# Side-chain swaps in a minibinder against the chromophore lyase CpcT/CpeT

Target, the chromophore lyase CpcT/CpeT from Bacteroidota: MKKLAIHLLSAFLVLLVSANANGQNKDLDKLLSYMEGEFSSAKQAKKDSSFFAIYLGMHRIWKNEYKNEGWFYVEQALMTKKDKPYRQRIYHVYQNGNVFMSDIYLMENPMEYVGDVEKVQKLNRSDLTLKEGCTVFLIKESRKLYEGATKENTCKSTLRGASFATSIVKIKPKEIYSWDKGLDAEGNQVWGAEKEGYRFKKIKKK

Starting design, an 80-residue minibinder: EKKLTKKEKEKIFEIFFDAFDSDSDKKESAEEFVKKLSKIASPDNAKEISEFFSDIQNDGLDADDDDDVFFVLLQLLQKP

Predicted complex (target, then binder):
Amino acid sequence: MKKLAIHLLSAFLVLLVSANANGQNKDLDKLLSYMEGEFSSAKQAKKDSSFFAIYLGMHRIWKNEYKNEGWFYVEQALMTKKDKPYRQRIYHVYQNGNVFMSDIYLMENPMEYVGDVEKVQKLNRSDLTLKEGCTVFLIKESRKLYEGATKENTCKSTLRGASFATSIVKIKPKEIYSWDKGLDAEGNQVWGAEKEGYRFKKIKKK
Amino acid sequence: EKKLTKKEKEKIFEIFFDAFDSDSDKKESAEEFVKKLSKIASPDNAKEISEFFSDIQNDGLDADDDDDVFFVLLQLLQKP
């Protein structure tokens, strides 16, 4: 019943609301503006030695081509080694009714694109591979807060005896919070931080 | 009680991911990694991290697994 209602609501509301630009314009644009930029966990790492100073680059791409959605090239690296990111992805952020989705796409040969957003913009969507089951579902909780998570038991993880990964996300005007865990089939945590997630503060440009 | 310093944790993180850099012409063996790690970490910390490195090397590292690898290494460095 809930699955059917969610799918029917998503399909029909997107079709019916596609002529209504008001909600798509304001709340999605705000979310995209919060996500865009460069971020660091260095302040968190100074206060708690169990966290690294991590760079998170969230670079908006294809901005003129896709106006009612957001695409990001994402780089994650140690602040001291930004030229060797340990994770590179493309995010697709869009709205369906009052729910915001962030899909994750994988890139072939991602090291070819390090620090080169213009080169990434030359990729086609067909060159990307969707990471199935790992969509983050967000809601606008308040005027300046979007929060959500991956669905339970849908994002595959196989390392260290995991069956699934989870991601809990909170997005504010100048902060992205992300708590990622690996869980086994019984729901026990087998990897990830145990107390809290990473707090990425937006870096001042220039 | 032998806690790794922040700098030591960052160094271990760096040598771990340098060994799996897909753009590297030369992939590091588990034995070479263990030698680098033993200069920084105690035998107890080194054992778990070395076993994890070997597990990844034997199973392969696909693009789907690289963010899981980060979080596993983070847990091993935080050791409860």

The site combined nonpolar surfaces with many positive charges. Binder helix 1 lay against target Phe52, Leu78 and Tyr86, beside target Lys81 and Lys84. Binder helix 4 reached from target Arg87, Arg89 and Lys131 across Leu159 and Trp191 to the Ser50 loop, while helix 3 met target Arg160. Both chains had a phenylalanine at position 52.

All structures and outcomes here reflect a computational prediction of the interface, and none was measured in a laboratory. Each mutant was built from and compared with the working design, meaning the best design up to that point.

## 1. Lys9Tyr

Predicted binding was reduced by Lys9Tyr in binder helix 1, and the swap was dropped. The lysine had rested against target Phe52, whereas the mutant could not be placed reliably on the target. A rigid ring may have fitted less well than lysine's flexible chain, although no dependable contacts were available to support this.

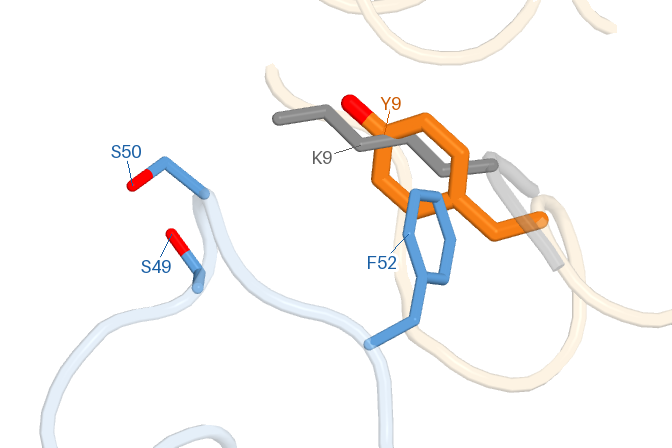
Lys9Tyr, with the old side chain in gray, the new one in orange, and target Ser49, Ser50 and Phe52 in blue. The close-ups each come from a single predicted structure, whose polar contacts are dashed; the text counts only contacts that most of the models share.

## 2. Phe13Asn

The helix 1 mutant Phe13Asn scored below the working design and was not kept. Phenylalanine had contacted target Phe52, Leu78 and Tyr86, and with asparagine the binder's position became uncertain. A small polar amide was probably a poor cover for this hydrophobic patch.

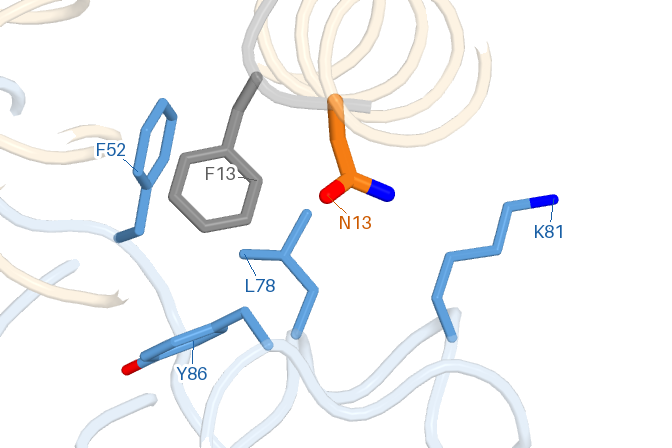
Phe13Asn beside target Phe52, Leu78, Lys81 and Tyr86.

## 3. Asp55Glu

Asp55Glu, in helix 3, improved predicted binding and entered the working design. Aspartate had made no consistent contact, while glutamate just reached target Arg160. The extra methylene plausibly brought the opposite charges closer. Elsewhere, binder Glu10 gained contact with target Phe52, and binder Phe70 lost contact with target Ile54.

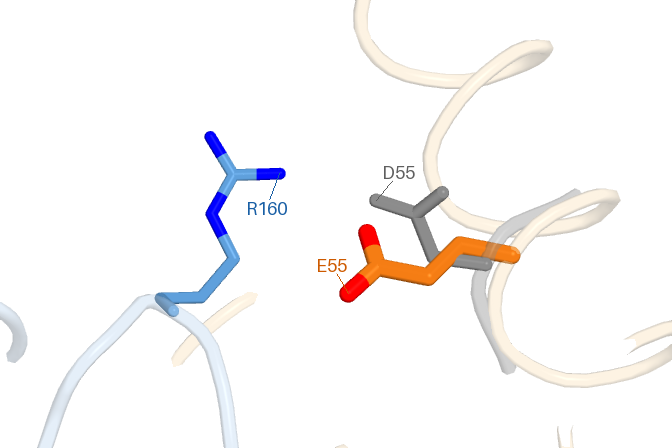
Asp55Glu shown with target Arg160.

## 4. Asp68Tyr

Asp68Tyr, in helix 4, gave a far poorer predicted binder and was discarded. The aspartate had hydrogen-bonded to target Ser157 and nestled against target Leu159 and Trp191. No trustworthy arrangement emerged for the mutant, suggesting that tyrosine was too bulky or that the negative charge mattered in this basic region.

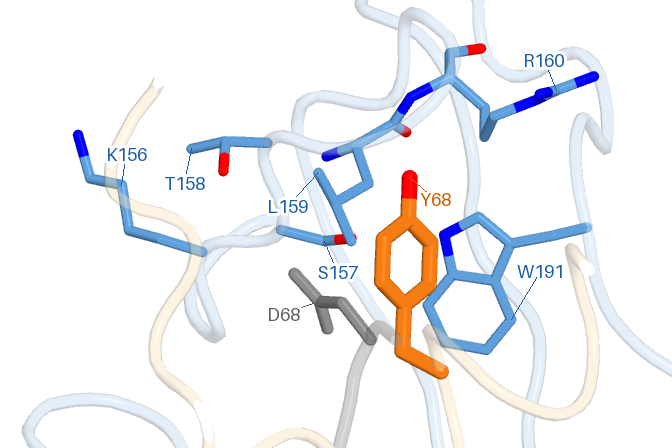
Asp68Tyr laid onto the earlier design's pose, with target residues including Ser157, Leu159 and Trp191.

## 5. Asp68Phe

At the same position, Asp68Phe scored far below the working design, so aspartate stayed. The complex was again poorly defined. Phenylalanine offered neither a charge nor a side-chain partner for target Ser157. Since both rings fared badly, the tyrosine hydroxyl was an unlikely cause, but added bulk and lost charge could not be told apart.

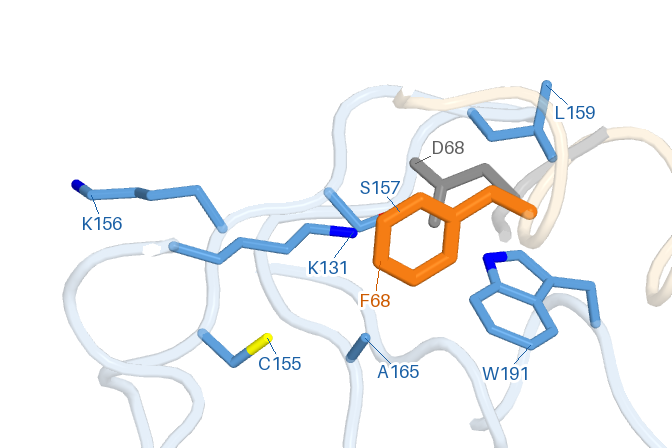
Asp68Phe among target residues including Lys131, Ser157, Leu159 and Trp191.

## 6. Val72Ile

Predicted binding was essentially unchanged by Val72Ile in helix 4, and valine was retained. Isoleucine preserved the contacts with target Arg160 and Trp191 and added target Leu159. However, binder Val69 lost that same leucine, and binder Asp23 lost target Met111. The added carbon seemed to redistribute contact without a net gain.

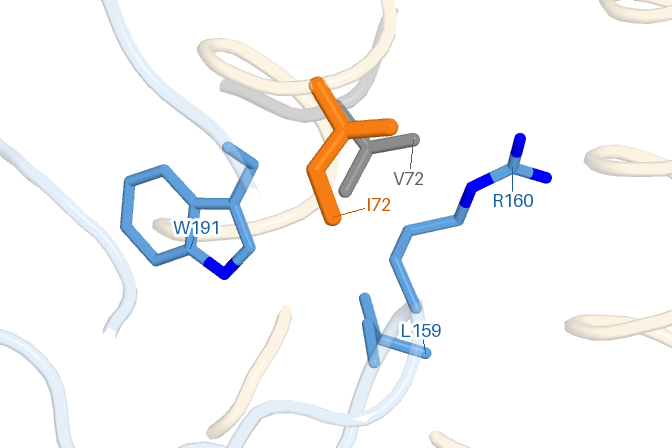
Val72Ile with target Leu159, Arg160 and Trp191.

## 7. Phe52Gln

The swap Phe52Gln in binder helix 3 was expected to hurt binding severely and was rejected. The binder's ring had leaned on target Leu159 and Arg160, and the mutant had no well-defined placement. A broad nonpolar face probably suited the leucine and the long arginine side chain better than an amide could.

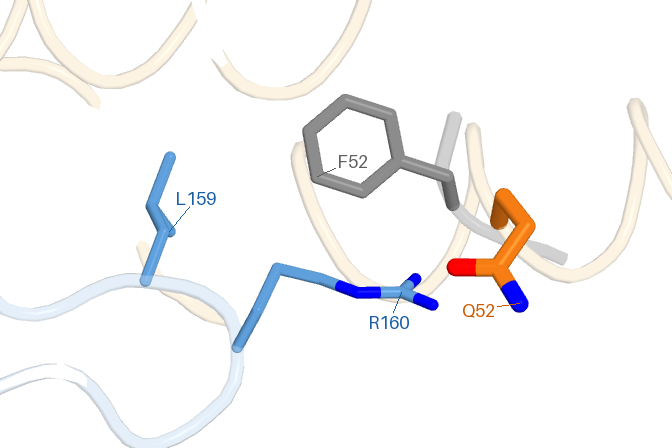
Binder Phe52Gln laid onto the earlier design's pose, beside target Leu159 and Arg160.

## 8. Phe71Ile

Phe71Ile, in helix 4, made a far better predicted binder, which became the working design. Phenylalanine had contacted target Asp180 and Trp191; isoleucine contacted target Arg87 and Trp191. Binder Glu14 gained a salt bridge to target Lys84, binder Glu48 reached target Arg160, and binder Glu55 hydrogen-bonded to that arginine's backbone.

The smaller, branched side chain may have let the whole binder settle differently. Binder Leu74 lost target Tyr198, and binder Asp68 lost both target Leu159 and its hydrogen bond to target Ser157, so that bond appeared dispensable.

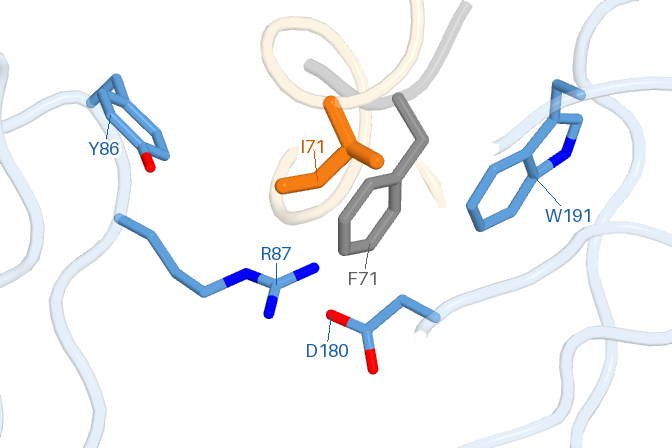
Phe71Ile with target Tyr86, Arg87, Asp180 and Trp191.

## 9. Phe17Gln

Phe17Gln, in helix 1, scored about level with the working design and was not adopted. The ring had lain along target Lys84, Pro85 and Tyr86, whereas glutamine hydrogen-bonded to the backbone of target Lys84 and Pro85. Binder Leu74 also gained target Ile54. These gains may have been offset by lost salt bridges, from binder Glu14 to target Lys81 and Lys84 and from binder Asp68 to target Arg89.

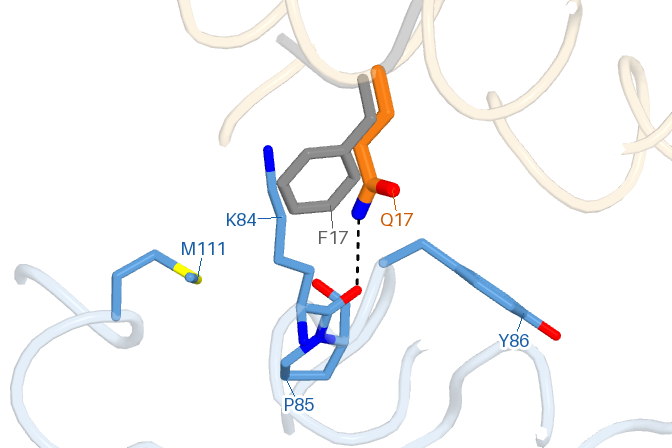
Phe17Gln alongside target Lys84, Pro85, Tyr86 and Met111.

## 10. Asp18Glu

With Asp18Glu in helix 1, predicted binding was reduced, and aspartate was kept. Either acid formed a salt bridge with target Lys84, and the only loss was between binder Glu48 and target Arg160. The local contacts did not explain the outcome.

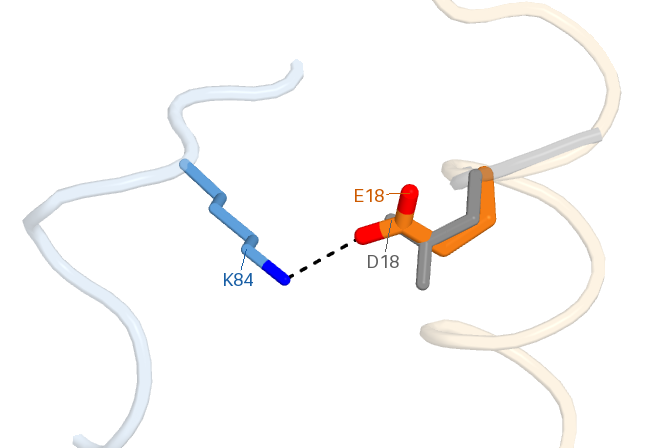
Asp18Glu next to target Lys84.

## 11. Val69Tyr

The helix 4 mutant Val69Tyr was a poorer predicted binder and was set aside. Tyrosine contacted target Leu159, as valine had, but binder Asp67 lost its salt bridge to target Lys131. The larger ring found no new partner and may have disturbed the nearby charge pairing.

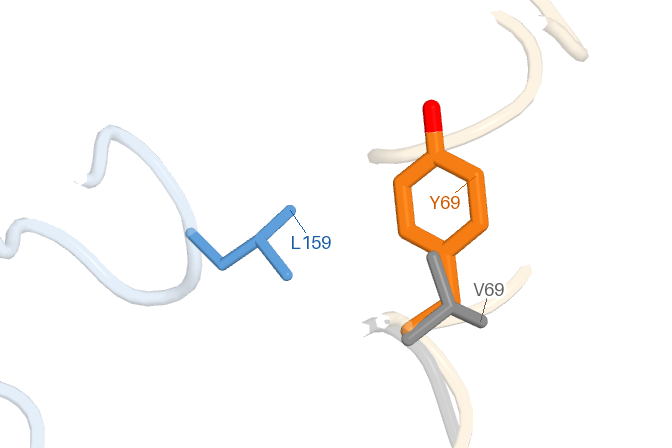
Val69Tyr shown with target Leu159.

## 12. Gln78Gly

Gln78Gly, at the end of helix 4, was expected to help binding and was carried forward. Glutamine had hydrogen-bonded to the backbone of target Ser50 and contacted target Ser50 and Phe52. Glycine only grazed these residues and target Ser49.

Binder Lys6 gained target Phe52, and binder Glu10 gained target Leu78. At target Arg160, binder Glu55 traded its backbone hydrogen bond for a salt bridge as binder Glu48 withdrew. Removing the side chain perhaps allowed a better fit elsewhere.

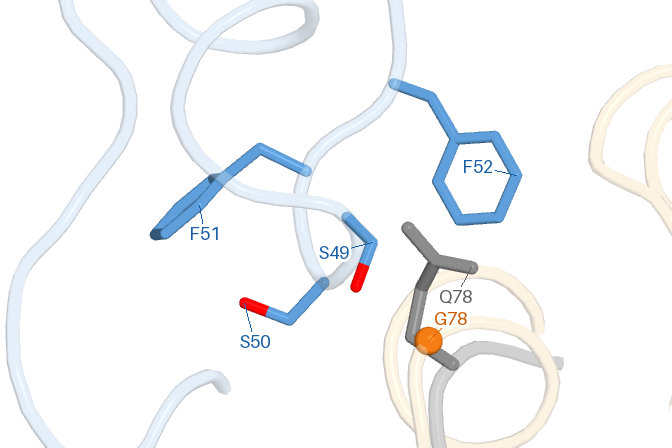
Gln78Gly beside target Ser49, Ser50, Phe51 and Phe52.

## 13. Phe70Ile

Phe70Ile, in helix 4, left predicted binding about unchanged, and phenylalanine remained. Both side chains contacted target Tyr86, suggesting that this contact did not require a ring. Binder Lys6 lost its hold on target Phe51 and Phe52, and binder Phe17 lost target Lys84, at no evident cost.

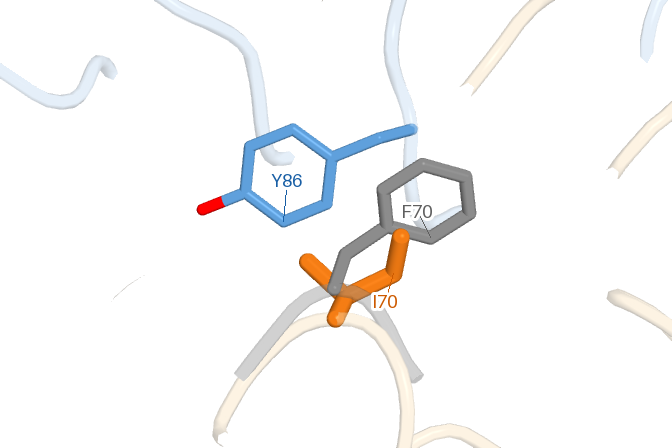
Phe70Ile next to target Tyr86.

## 14. Val72Ile

Tried on the newer working design, Val72Ile again scored about the same and was not kept. Valine by now contacted target Leu159, Arg160 and Trp191, and isoleucine retained all but the arginine. The position appeared to accept either branched hydrophobic residue in both backgrounds.

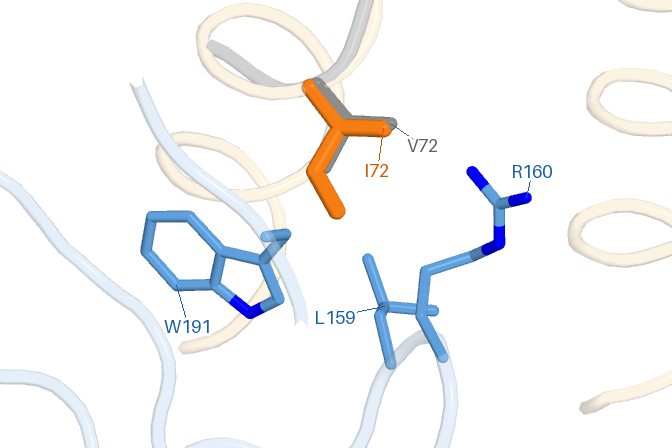
Val72Ile among target Leu159, Arg160 and Trp191.

## 15. Phe13Met

Predicted binding was greatly reduced by Phe13Met in helix 1, and the swap was dropped. Phenylalanine had contacted target Leu78 and Tyr86; methionine kept the leucine but exchanged the tyrosine for target Phe52. Binder Lys6 lost target Phe51 and Phe52, and binder Glu10 lost target Leu78. Together with Phe13Asn, this suggested that the ring's shape mattered and that hydrophobicity alone was insufficient.

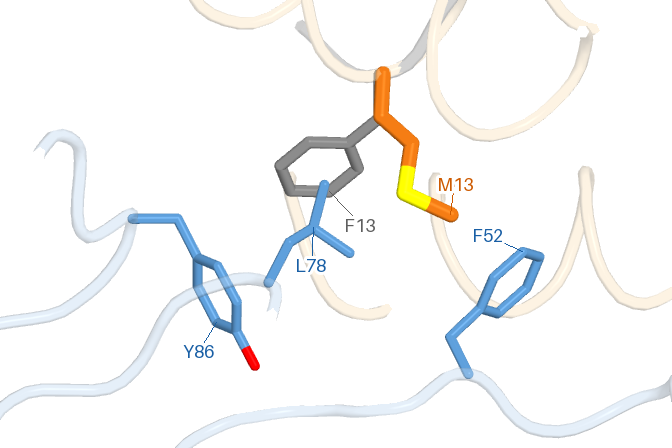
Phe13Met with target Phe52, Leu78 and Tyr86.

## 16. Asp65Gln

Asp65Gln, near the start of helix 4, scored above the working design and replaced it. Aspartate had hydrogen-bonded to the side chain and backbone of target Thr158. Glutamine did likewise and also bonded to the backbone of target Leu159, plausibly because its longer amide side chain could both donate and accept hydrogen bonds. Binder Leu61 gained target Leu159, binder Glu14 settled against target Lys84, and binder Asp64 gained a backbone hydrogen bond to target Arg89.

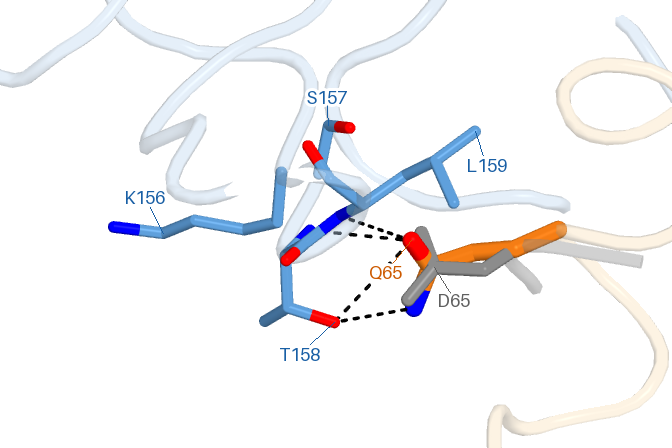
Asp65Gln alongside target Lys156, Ser157, Thr158 and Leu159.

## 17. Phe17Tyr

Phe17Tyr, in helix 1, was expected to hurt binding and was not retained. Tyrosine kept the contacts with target Lys84, Pro85 and Tyr86 and hydrogen-bonded to the proline's backbone, but lost target Met111. Binder Glu14 no longer lay against target Lys84, and binder Gln65 lost its bond to target Leu159. Glutamine had been tolerated here earlier, so the extra bulk was a likelier cause than polarity.

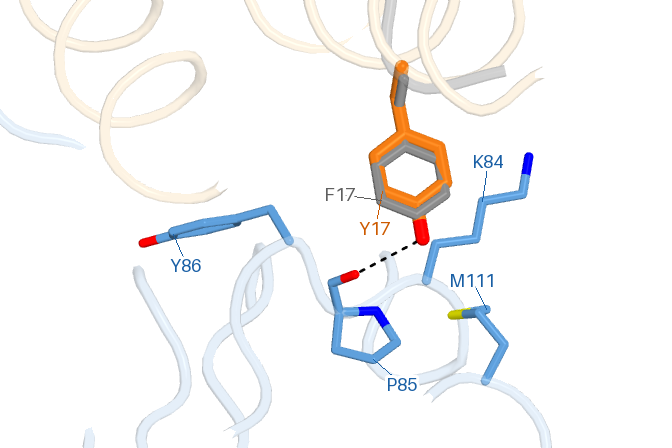
Phe17Tyr with target Lys84, Pro85, Tyr86 and Met111.

## 18. Leu74Val

The helix 4 mutant Leu74Val was a far poorer predicted binder, and leucine was kept. Leucine had contacted target Phe52, Ile54 and Tyr86, whereas valine met target Phe52 and Tyr198. The shorter side chain probably underfilled this hydrophobic patch. Binder Lys6 and Glu14 also lost contacts, and gains by binder Phe13, Ile56 and Asp68 did not compensate.

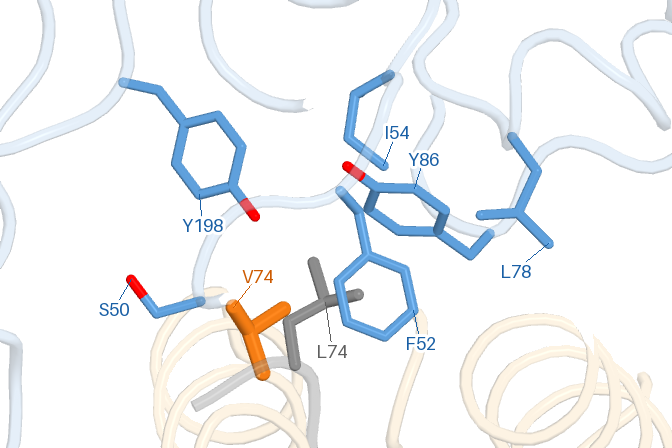
Leu74Val among target residues including Phe52, Ile54, Tyr86 and Tyr198.

## The final design and what the predictions favored

The best design carried Asp55Glu/Asp65Gln/Phe71Ile/Gln78Gly. It was a far better predicted binder than the starting design, and its interface was modelled with confidence.

Final sequence: EKKLTKKEKEKIFEIFFDAFDSDSDKKESAEEFVKKLSKIASPDNAKEISEFFSEIQNDGLDADQDDDVFIVLLQLLGKP

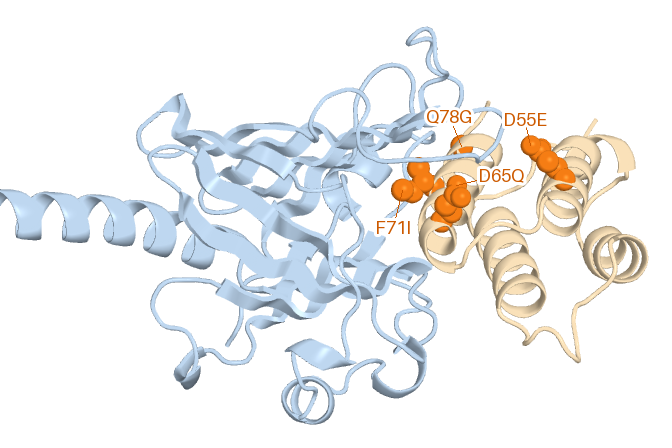
The final complex, with the target in pale blue, the binder in pale orange and the side chains that differ from the start as orange spheres.

The predictions favored closely fitted nonpolar side chains on two target surfaces. Binder Phe13 and Leu74 covered the patch around target Tyr86, while binder Phe52, Val69, Ile71 and Val72 covered the region of target Leu159, Arg160 and Trp191. Isoleucine in place of a ring at binder position 71 gave the largest predicted gain. Binder positions 70 and 72 tolerated isoleucine, and position 17 tolerated glutamine.

Around these surfaces, the favored design set acids against the target's basic residues, including binder Glu14, Asp18, Glu55 and Asp67. Preferred length depended on the binder position, with glutamate better at 55 and aspartate at 18. The predictions also favored glutamine at 65, facing the backbone of the target's Thr158 loop, and glycine at 78.

The binder changes to avoid were aromatic rings at 68, tyrosine at 9, 17 or 69, loss of the ring at 13 or 52, and shortening of Leu74.